# Mutating a nanobody against a Blastocystis thioredoxin domain-containing protein

The target is a thioredoxin domain-containing protein from Blastocystis.

Target sequence, possibly one domain of the protein: MDYQKLFGATLASKNGPVPTSDLAGKVVGLYFSAHWCPPCRMFTPKLRQTYLQLKAAGKDFEVVFCSFDRSQRDFEEYFGTMPWLAVPFDREDLRQSLGNTFDVSGIPTLLLMDESGVYNSDGRTSVMMNPQGFPWK

Starting nanobody, numbered sequentially rather than by an antibody scheme: EVQLQASGGGLVQPGGSLRLSCAASGISVNTGSMSWYRQAPGKQREVVATIKVTRKIKYQDSVEGRFTISRDMAKNTVYLQMNSLKPEDTAVYFCNARDIFNPDEEYWGQGTQVTVSS

A model of the two together, with the target as the first chain:
Amino acid sequence: MDYQKLFGATLASKNGPVPTSDLAGKVVGLYFSAHWCPPCRMFTPKLRQTYLQLKAAGKDFEVVFCSFDRSQRDFEEYFGTMPWLAVPFDREDLRQSLGNTFDVSGIPTLLLMDESGVYNSDGRTSVMMNPQGFPWK
Amino acid sequence: EVQLQASGGGLVQPGGSLRLSCAASGISVNTGSMSWYRQAPGKQREVVATIKVTRKIKYQDSVEGRFTISRDMAKNTVYLQMNSLKPEDTAVYFCNARDIFNPDEEYWGQGTQVTVSS
Repeated sequence: MDYQKLFGATLASKNGPVPTSDLAGKVVGLYFSAHWCPPCRMFTPKLRQTYLQLKAAGKDFEVVFCSFDRSQRDFEEYFGTMPWLAVPFDREDLRQSLGNTFDVSGIPTLLLMDESGVYNSDGRTSVMMNPQGFPWK
Repeated sequence: EVQLQASGGGLVQPGGSLRLSCAASGISVNTGSMSWYRQAPGKQREVVATIKVTRKIKYQDSVEGRFTISRDMAKNTVYLQMNSLKPEDTAVYFCNARDIFNPDEEYWGQGTQVTVSS
């Protein structure tokens, strides 16, 4: 997967923008979610726990949050609970095109991808049922 | 330049099987939405099977359970395995691609003839 074509040049982080090139060579979880979505709020803590465990184990895993929130404030509140990266909220064109590109029909949705493309379109179930199964190929 | 090369058609008896291949160049089958279409004489072209970039698959109702779409990323090729063929499956079969980075652009291969006749 060409991450720069998919996400553009920069991604949001808690410490300010980072270059999308930081994703090179990593497994990326593209996470469609929103703060107004109760199933999302139930899943996000589990993904956070798994992400932090994998980072502590030195695994090349990153999560990119693609928000379906309706305001910058709601995005910032929800993203503040996440330790990973996000598509910049002001890139509404990109957030919408990603949902269309990957035919996202509901949230939460976690797509797992690497250099070859999306290899698991049900990453939520993988994380919930087999959290030790990284990269869930 | 994007090219799609469809092959594997032929004449087969009812109940028989064929495997169609679509070799792609200039586009990756793992970053595209890949489809097979067919067109019978005097009819409009219709979608038969699609494999999406997420690996989700959709079939036309009349072929589900008989046809299987798959892809080989190493060979950059998409397949349509057609089992239990019926006379109504007689058509020219085309492969189609949409790149996730240029979604308004569609690419079409040359057709391959499938004839199901006793």

Nothing here is measured: all structures and outcomes are computational predictions.

## Trial 1: Thr54Leu + Ile100Thr

Thr54Leu + Ile100Thr ranks worse than the starting design, which remains the parent, the best design so far. In the parent, Thr54 in CDR2 rests against target Phe102, and Ile100 in CDR3 against target Met1 and Thr101. The variant cannot be placed reliably, so its contacts are unknown. Leucine may be too bulky, or threonine too small and polar, but the pair does not separate these possibilities.

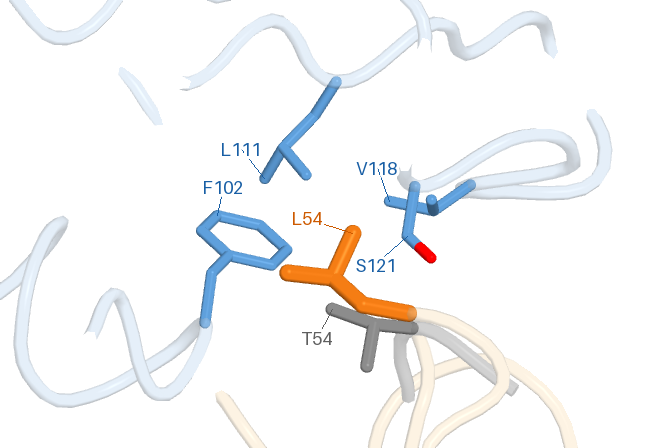
Thr54Leu overlaid on the parent's pose, with the old side chain gray, the new one orange, and target Phe102, Leu111, Val118 and Ser121 blue. In every panel, a dashed line is a polar contact in that particular model; only those that persist from model to model count as bonds in the text.

## Trial 2: Thr54Gln

With Thr54Gln alone, predicted affinity decreases. The short, branched threonine against target Phe102 becomes a longer amide, and again no dependable binding mode emerges. Leucine and glutamine differ in polarity but are both larger than threonine, which suggests limited room here. Thr54 stays.

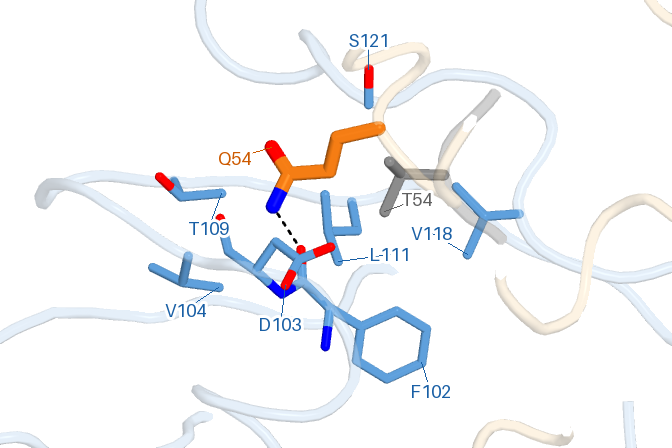
Thr54Gln among target residues including Phe102, Asp103, Val104 and Val118.

## Trial 3: Gly32Ala + Phe101Tyr

Gly32Ala + Phe101Tyr makes the modelled interaction stronger and becomes the parent. In CDR3, Phe101 lies against the target's helical Lys5 and Leu6. Tyrosine keeps that packing, extends it to target Met1 and Asp2, and hydrogen bonds to the Asp2 backbone. Binder Ile100 also gains contact with target Leu6 and Phe102. Adding a hydroxyl while keeping the ring is a plausible explanation. Position 32 in CDR1 has no consistent target contact before or after, though an indirect contribution from alanine remains possible.

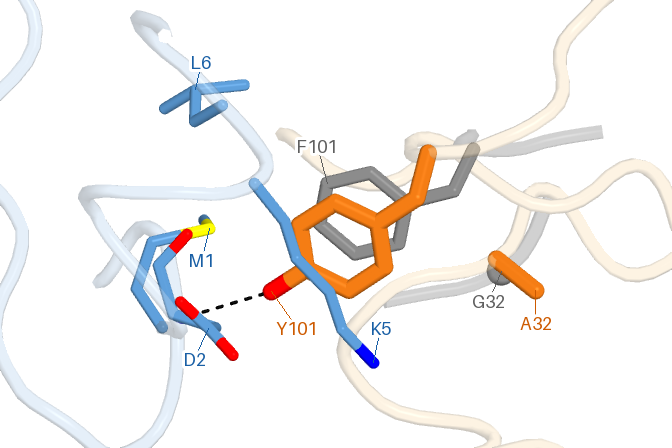
Gly32Ala + Phe101Tyr, shown with target Met1, Asp2, Lys5 and Leu6.

## Trial 4: Arg55Thr

Predicted affinity is essentially unchanged by Arg55Thr, and the parent is kept. Arg55 in CDR2 hydrogen bonds to the backbone of target Val118 and leans on Tyr119, whereas threonine only grazes Val118. The contacts would suggest a loss, so the arginine's interactions may be worth less than they appear.

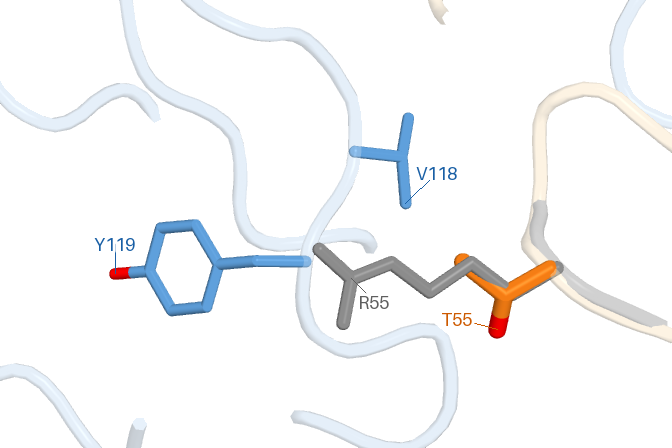
Arg55Thr beside target Val118 and Tyr119.

## Trial 5: Pro103Leu

Pro103Leu ranks worse and is dropped. The CDR3 proline just brushes target Ser97 and Thr101, while leucine settles against Thr101. Nearby, however, binder Ile100 loses its packing with target Leu6 and Phe102. Leucine may shift the loop in a way that costs more than its own contact returns.

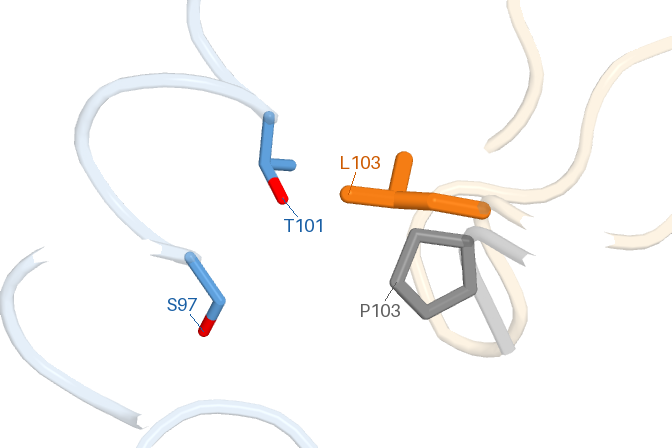
Pro103Leu with target Ser97 and Thr101.

## Trial 6: Ser28Ile + Pro103Met

Predicted affinity rises with Ser28Ile + Pro103Met, and both mutations carry forward. Methionine turns proline's glancing contact into packing against target Thr101, as leucine does. Binder Val53 now also reaches that threonine, while Ile100 gives up target Leu6 and Thr101 but keeps Phe102. An unbranched, flexible side chain may fit here more easily than leucine. Still, methionine cannot take sole credit: position 28 makes no lasting target contact as either residue, but could influence the shape of CDR1.

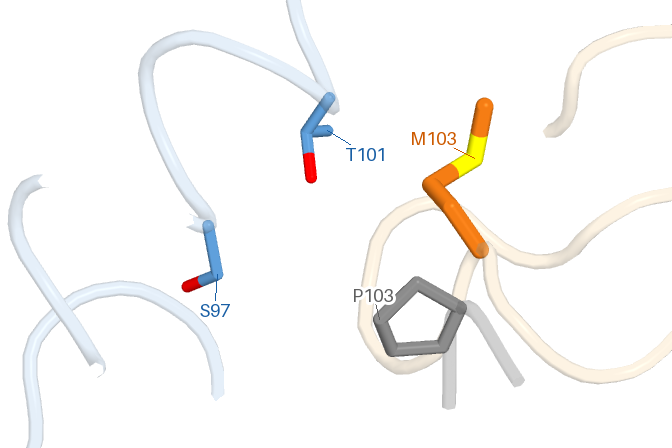
Pro103Met next to target Ser97 and Thr101.

## Trial 7: Arg55Phe + Tyr101Arg

The modelled interaction gets much weaker with Arg55Phe + Tyr101Arg, so the parent stands. In this parent, Arg55 hydrogen bonds to target Ser116 and the Val118 backbone and lies along Val118 and Tyr119, while binder Tyr101 covers the target's N-terminal patch. The variant has no trustworthy placement. Phenylalanine cannot make arginine's side-chain hydrogen bonds, and Arg101 would put a positive charge near target Lys5; either could contribute.

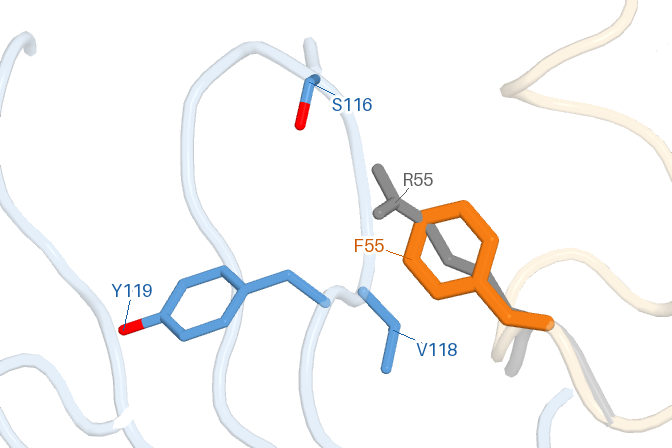
Arg55Phe overlaid on the parent's pose, with target Ser116, Val118 and Tyr119.

## Trial 8: Tyr101Val + Met103Val

Tyr101Val + Met103Val ranks far worse, and neither mutation is kept. The modelled complex is too uncertain to show new contacts. Valine lacks the ring and hydroxyl that Tyr101 presents to target Met1, Asp2, Lys5 and Leu6, and it has less reach than Met103 toward target Thr101. Shortening both probably strips CDR3 of much of its contact surface.

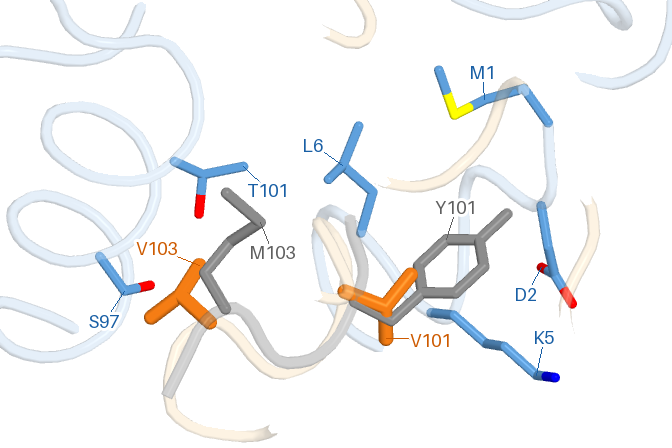
Tyr101Val + Met103Val overlaid on the parent's pose, with target Met1, Asp2, Lys5, Leu6, Ser97 and Thr101.

## Trial 9: Arg55Trp + Met103Tyr

With Arg55Trp + Met103Tyr, predicted affinity falls sharply, and the parent is retained. Flexible side chains that fit against the target's Ser116 to Tyr119 loop and Thr101 give way to large, rigid rings, and the variant finds no convincing orientation. Crowding at either site is a reasonable guess, but neither mutation is tested alone.

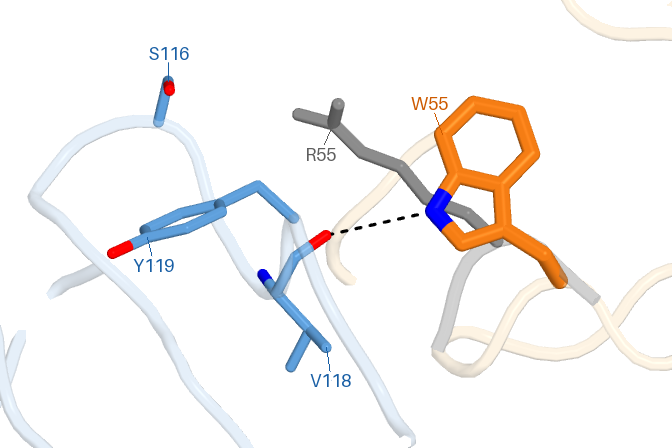
Arg55Trp near target Ser116, Val118 and Tyr119.

## Trial 10: Lys56Thr + Met103Leu

Lys56Thr + Met103Leu greatly decreases predicted affinity and is discarded. Binder Lys56 only skims target Ser121, and threonine has no steady partner. Leu103 makes marginal contact with target Ser97 and Thr101 in place of methionine's packing. Binder Val53 loses target Thr101, and Ile100 trades target Phe102 for Thr101. Both variants with Leu103 thus draw Ile100 off Phe102, hinting that leucine suits this loop poorly, although Lys56Thr may share the blame.

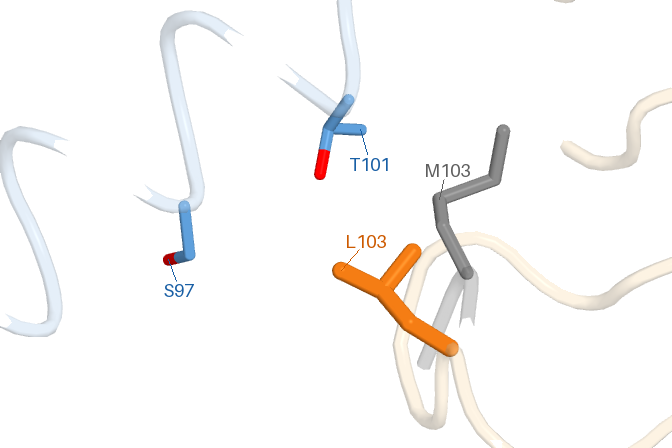
Met103Leu beside target Ser97 and Thr101.

## Trial 11: Tyr101Ser

On its own, Tyr101Ser makes the modelled interaction far weaker, so tyrosine stays. The parent's ring spans target Met1, Asp2, Lys5 and Leu6, whereas the serine variant cannot be positioned with confidence. Serine retains a hydroxyl but is probably too short to reach the Asp2 backbone or replace the packing. Losing tyrosine could therefore be enough to explain trials 7 and 8 as well.

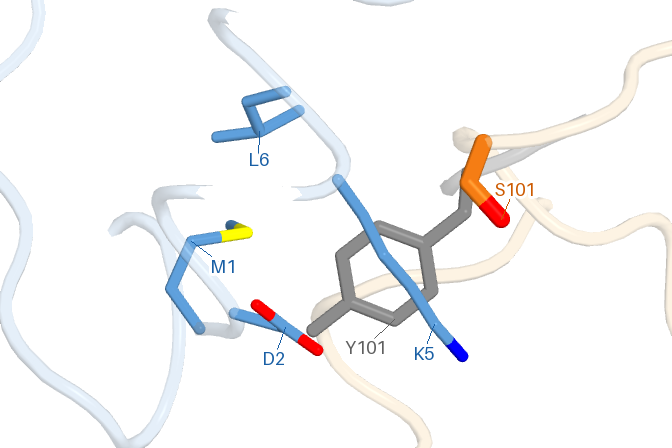
Tyr101Ser with target Met1, Asp2, Lys5 and Leu6.

## Trial 12: Ile57Thr

The Ile57Thr variant ranks worse and is set aside. Neither side chain at this CDR2 position consistently touches the target. Even so, binder Val53 loses target Thr101, and Ile100 moves from target Phe102 to Thr101, as in trial 10. Direct contacts do not explain the result; isoleucine may help support the binding loops from within the nanobody.

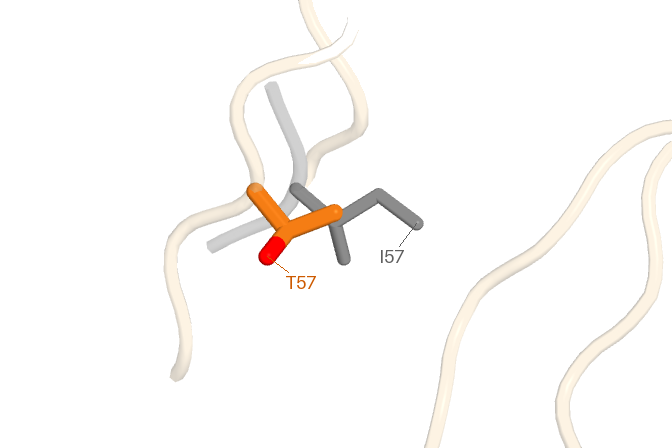
Ile57Thr, with no target residue close enough to be drawn.

## Trial 13: Thr31Leu

Predicted affinity increases with Thr31Leu, which joins the parent. Thr31 in CDR1 sits at the fringe of target Ser116 and Gly117, while leucine packs against target Met1. The likely benefit is a hydrophobic contact with the methionine, gained with no apparent cost to the other loops.

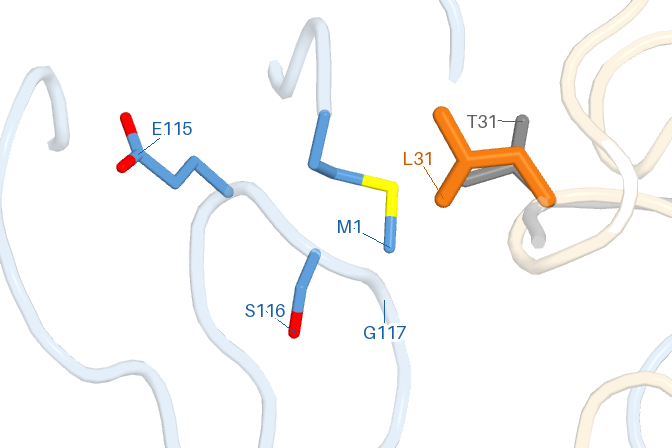
Thr31Leu among target Met1, Glu115, Ser116 and Gly117.

## Trial 14: Leu31Tyr + Arg55Lys

With Leu31Tyr + Arg55Lys the modelled interaction gets weaker, leaving the parent in place. Tyr31 keeps leucine's contact with target Met1, adds Glu115 and Gly117, and hydrogen bonds to the Met1 and Glu115 backbones. Binder Asn30 and Met73 also engage target Ser116. Against this, Lys55 keeps target Tyr119 but loses arginine's hydrogen bond and packing at Val118, and binder Val53 loses target Thr101. Since Arg55Thr is neutral in an earlier parent, lysine is not clearly the cause. The new hydrogen bonds may fail to repay the cost of displacing water.

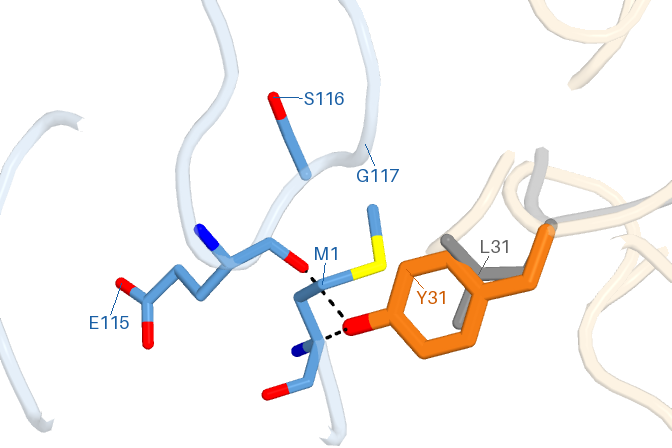
Leu31Tyr with target Met1, Glu115, Ser116 and Gly117.

## Trial 15: Lys52Arg + Tyr101Trp

Predicted affinity falls steeply with Lys52Arg + Tyr101Trp, and the pair is rejected. Arg52 preserves lysine's salt bridge to target Asp103 and adds packing there. Trp101 still lies on target Lys5 and Leu6 but loses tyrosine's packing and hydrogen bond at Asp2. Binder Val53 and Met103 let go of target Thr101, and Ile100 again exchanges target Phe102 for Thr101. The larger ring may displace CDR3, though a contribution from arginine cannot be excluded.

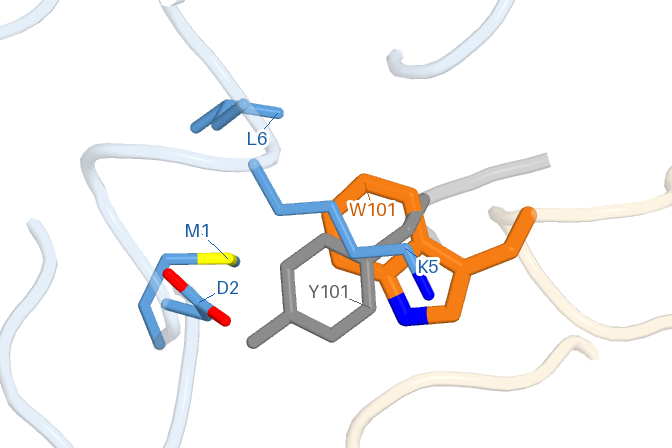
Tyr101Trp beside target Met1, Asp2, Lys5 and Leu6.

## Ser28Ile + Thr31Leu + Gly32Ala + Phe101Tyr + Pro103Met

The best design overall comes from trial 13. It ranks far better than the starting nanobody, and its interface is predicted with confidence.

Final sequence: EVQLQASGGGLVQPGGSLRLSCAASGIIVNLASMSWYRQAPGKQREVVATIKVTRKIKYQDSVEGRFTISRDMAKNTVYLQMNSLKPEDTAVYFCNARDIYNMDEEYWGQGTQVTVSS

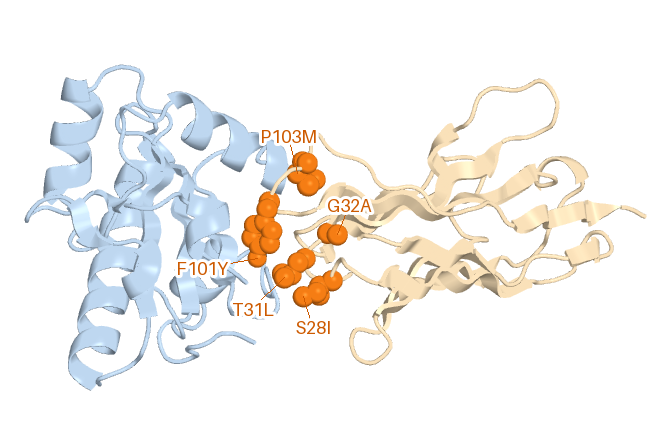
The whole final complex, with the target pale blue, the binder pale orange and side chains that differ from the start as orange spheres.

## What this target wants from a binder

The predictions most clearly favor tyrosine at binder position 101, packing against target Lys5 and Leu6 and hydrogen bonding to the Asp2 backbone. Serine there ranks far worse, as do paired mutations introducing valine, arginine or tryptophan.

Around it, they favor modest, mostly hydrophobic side chains: Leu31 on target Met1, Ile100 between target Met1 and Phe102, Val53 on target Thr101 and Phe102, a compact Thr54 on target Phe102, and a flexible Met103 on target Thr101. The evidence for Met103 comes only from paired mutations. Binder Lys52 supplies a positive charge for target Asp103, and Arg55 meets target Val118 and Tyr119, although threonine does about as well in the one parent where it is tried.

The predictions argue against enlarging position 54, replacing Ile57 with polar threonine, or drawing Ile100 away from target Phe102, a shift that recurs in lower-ranked variants. Added contacts at one position do not ensure higher predicted affinity when packing elsewhere is lost.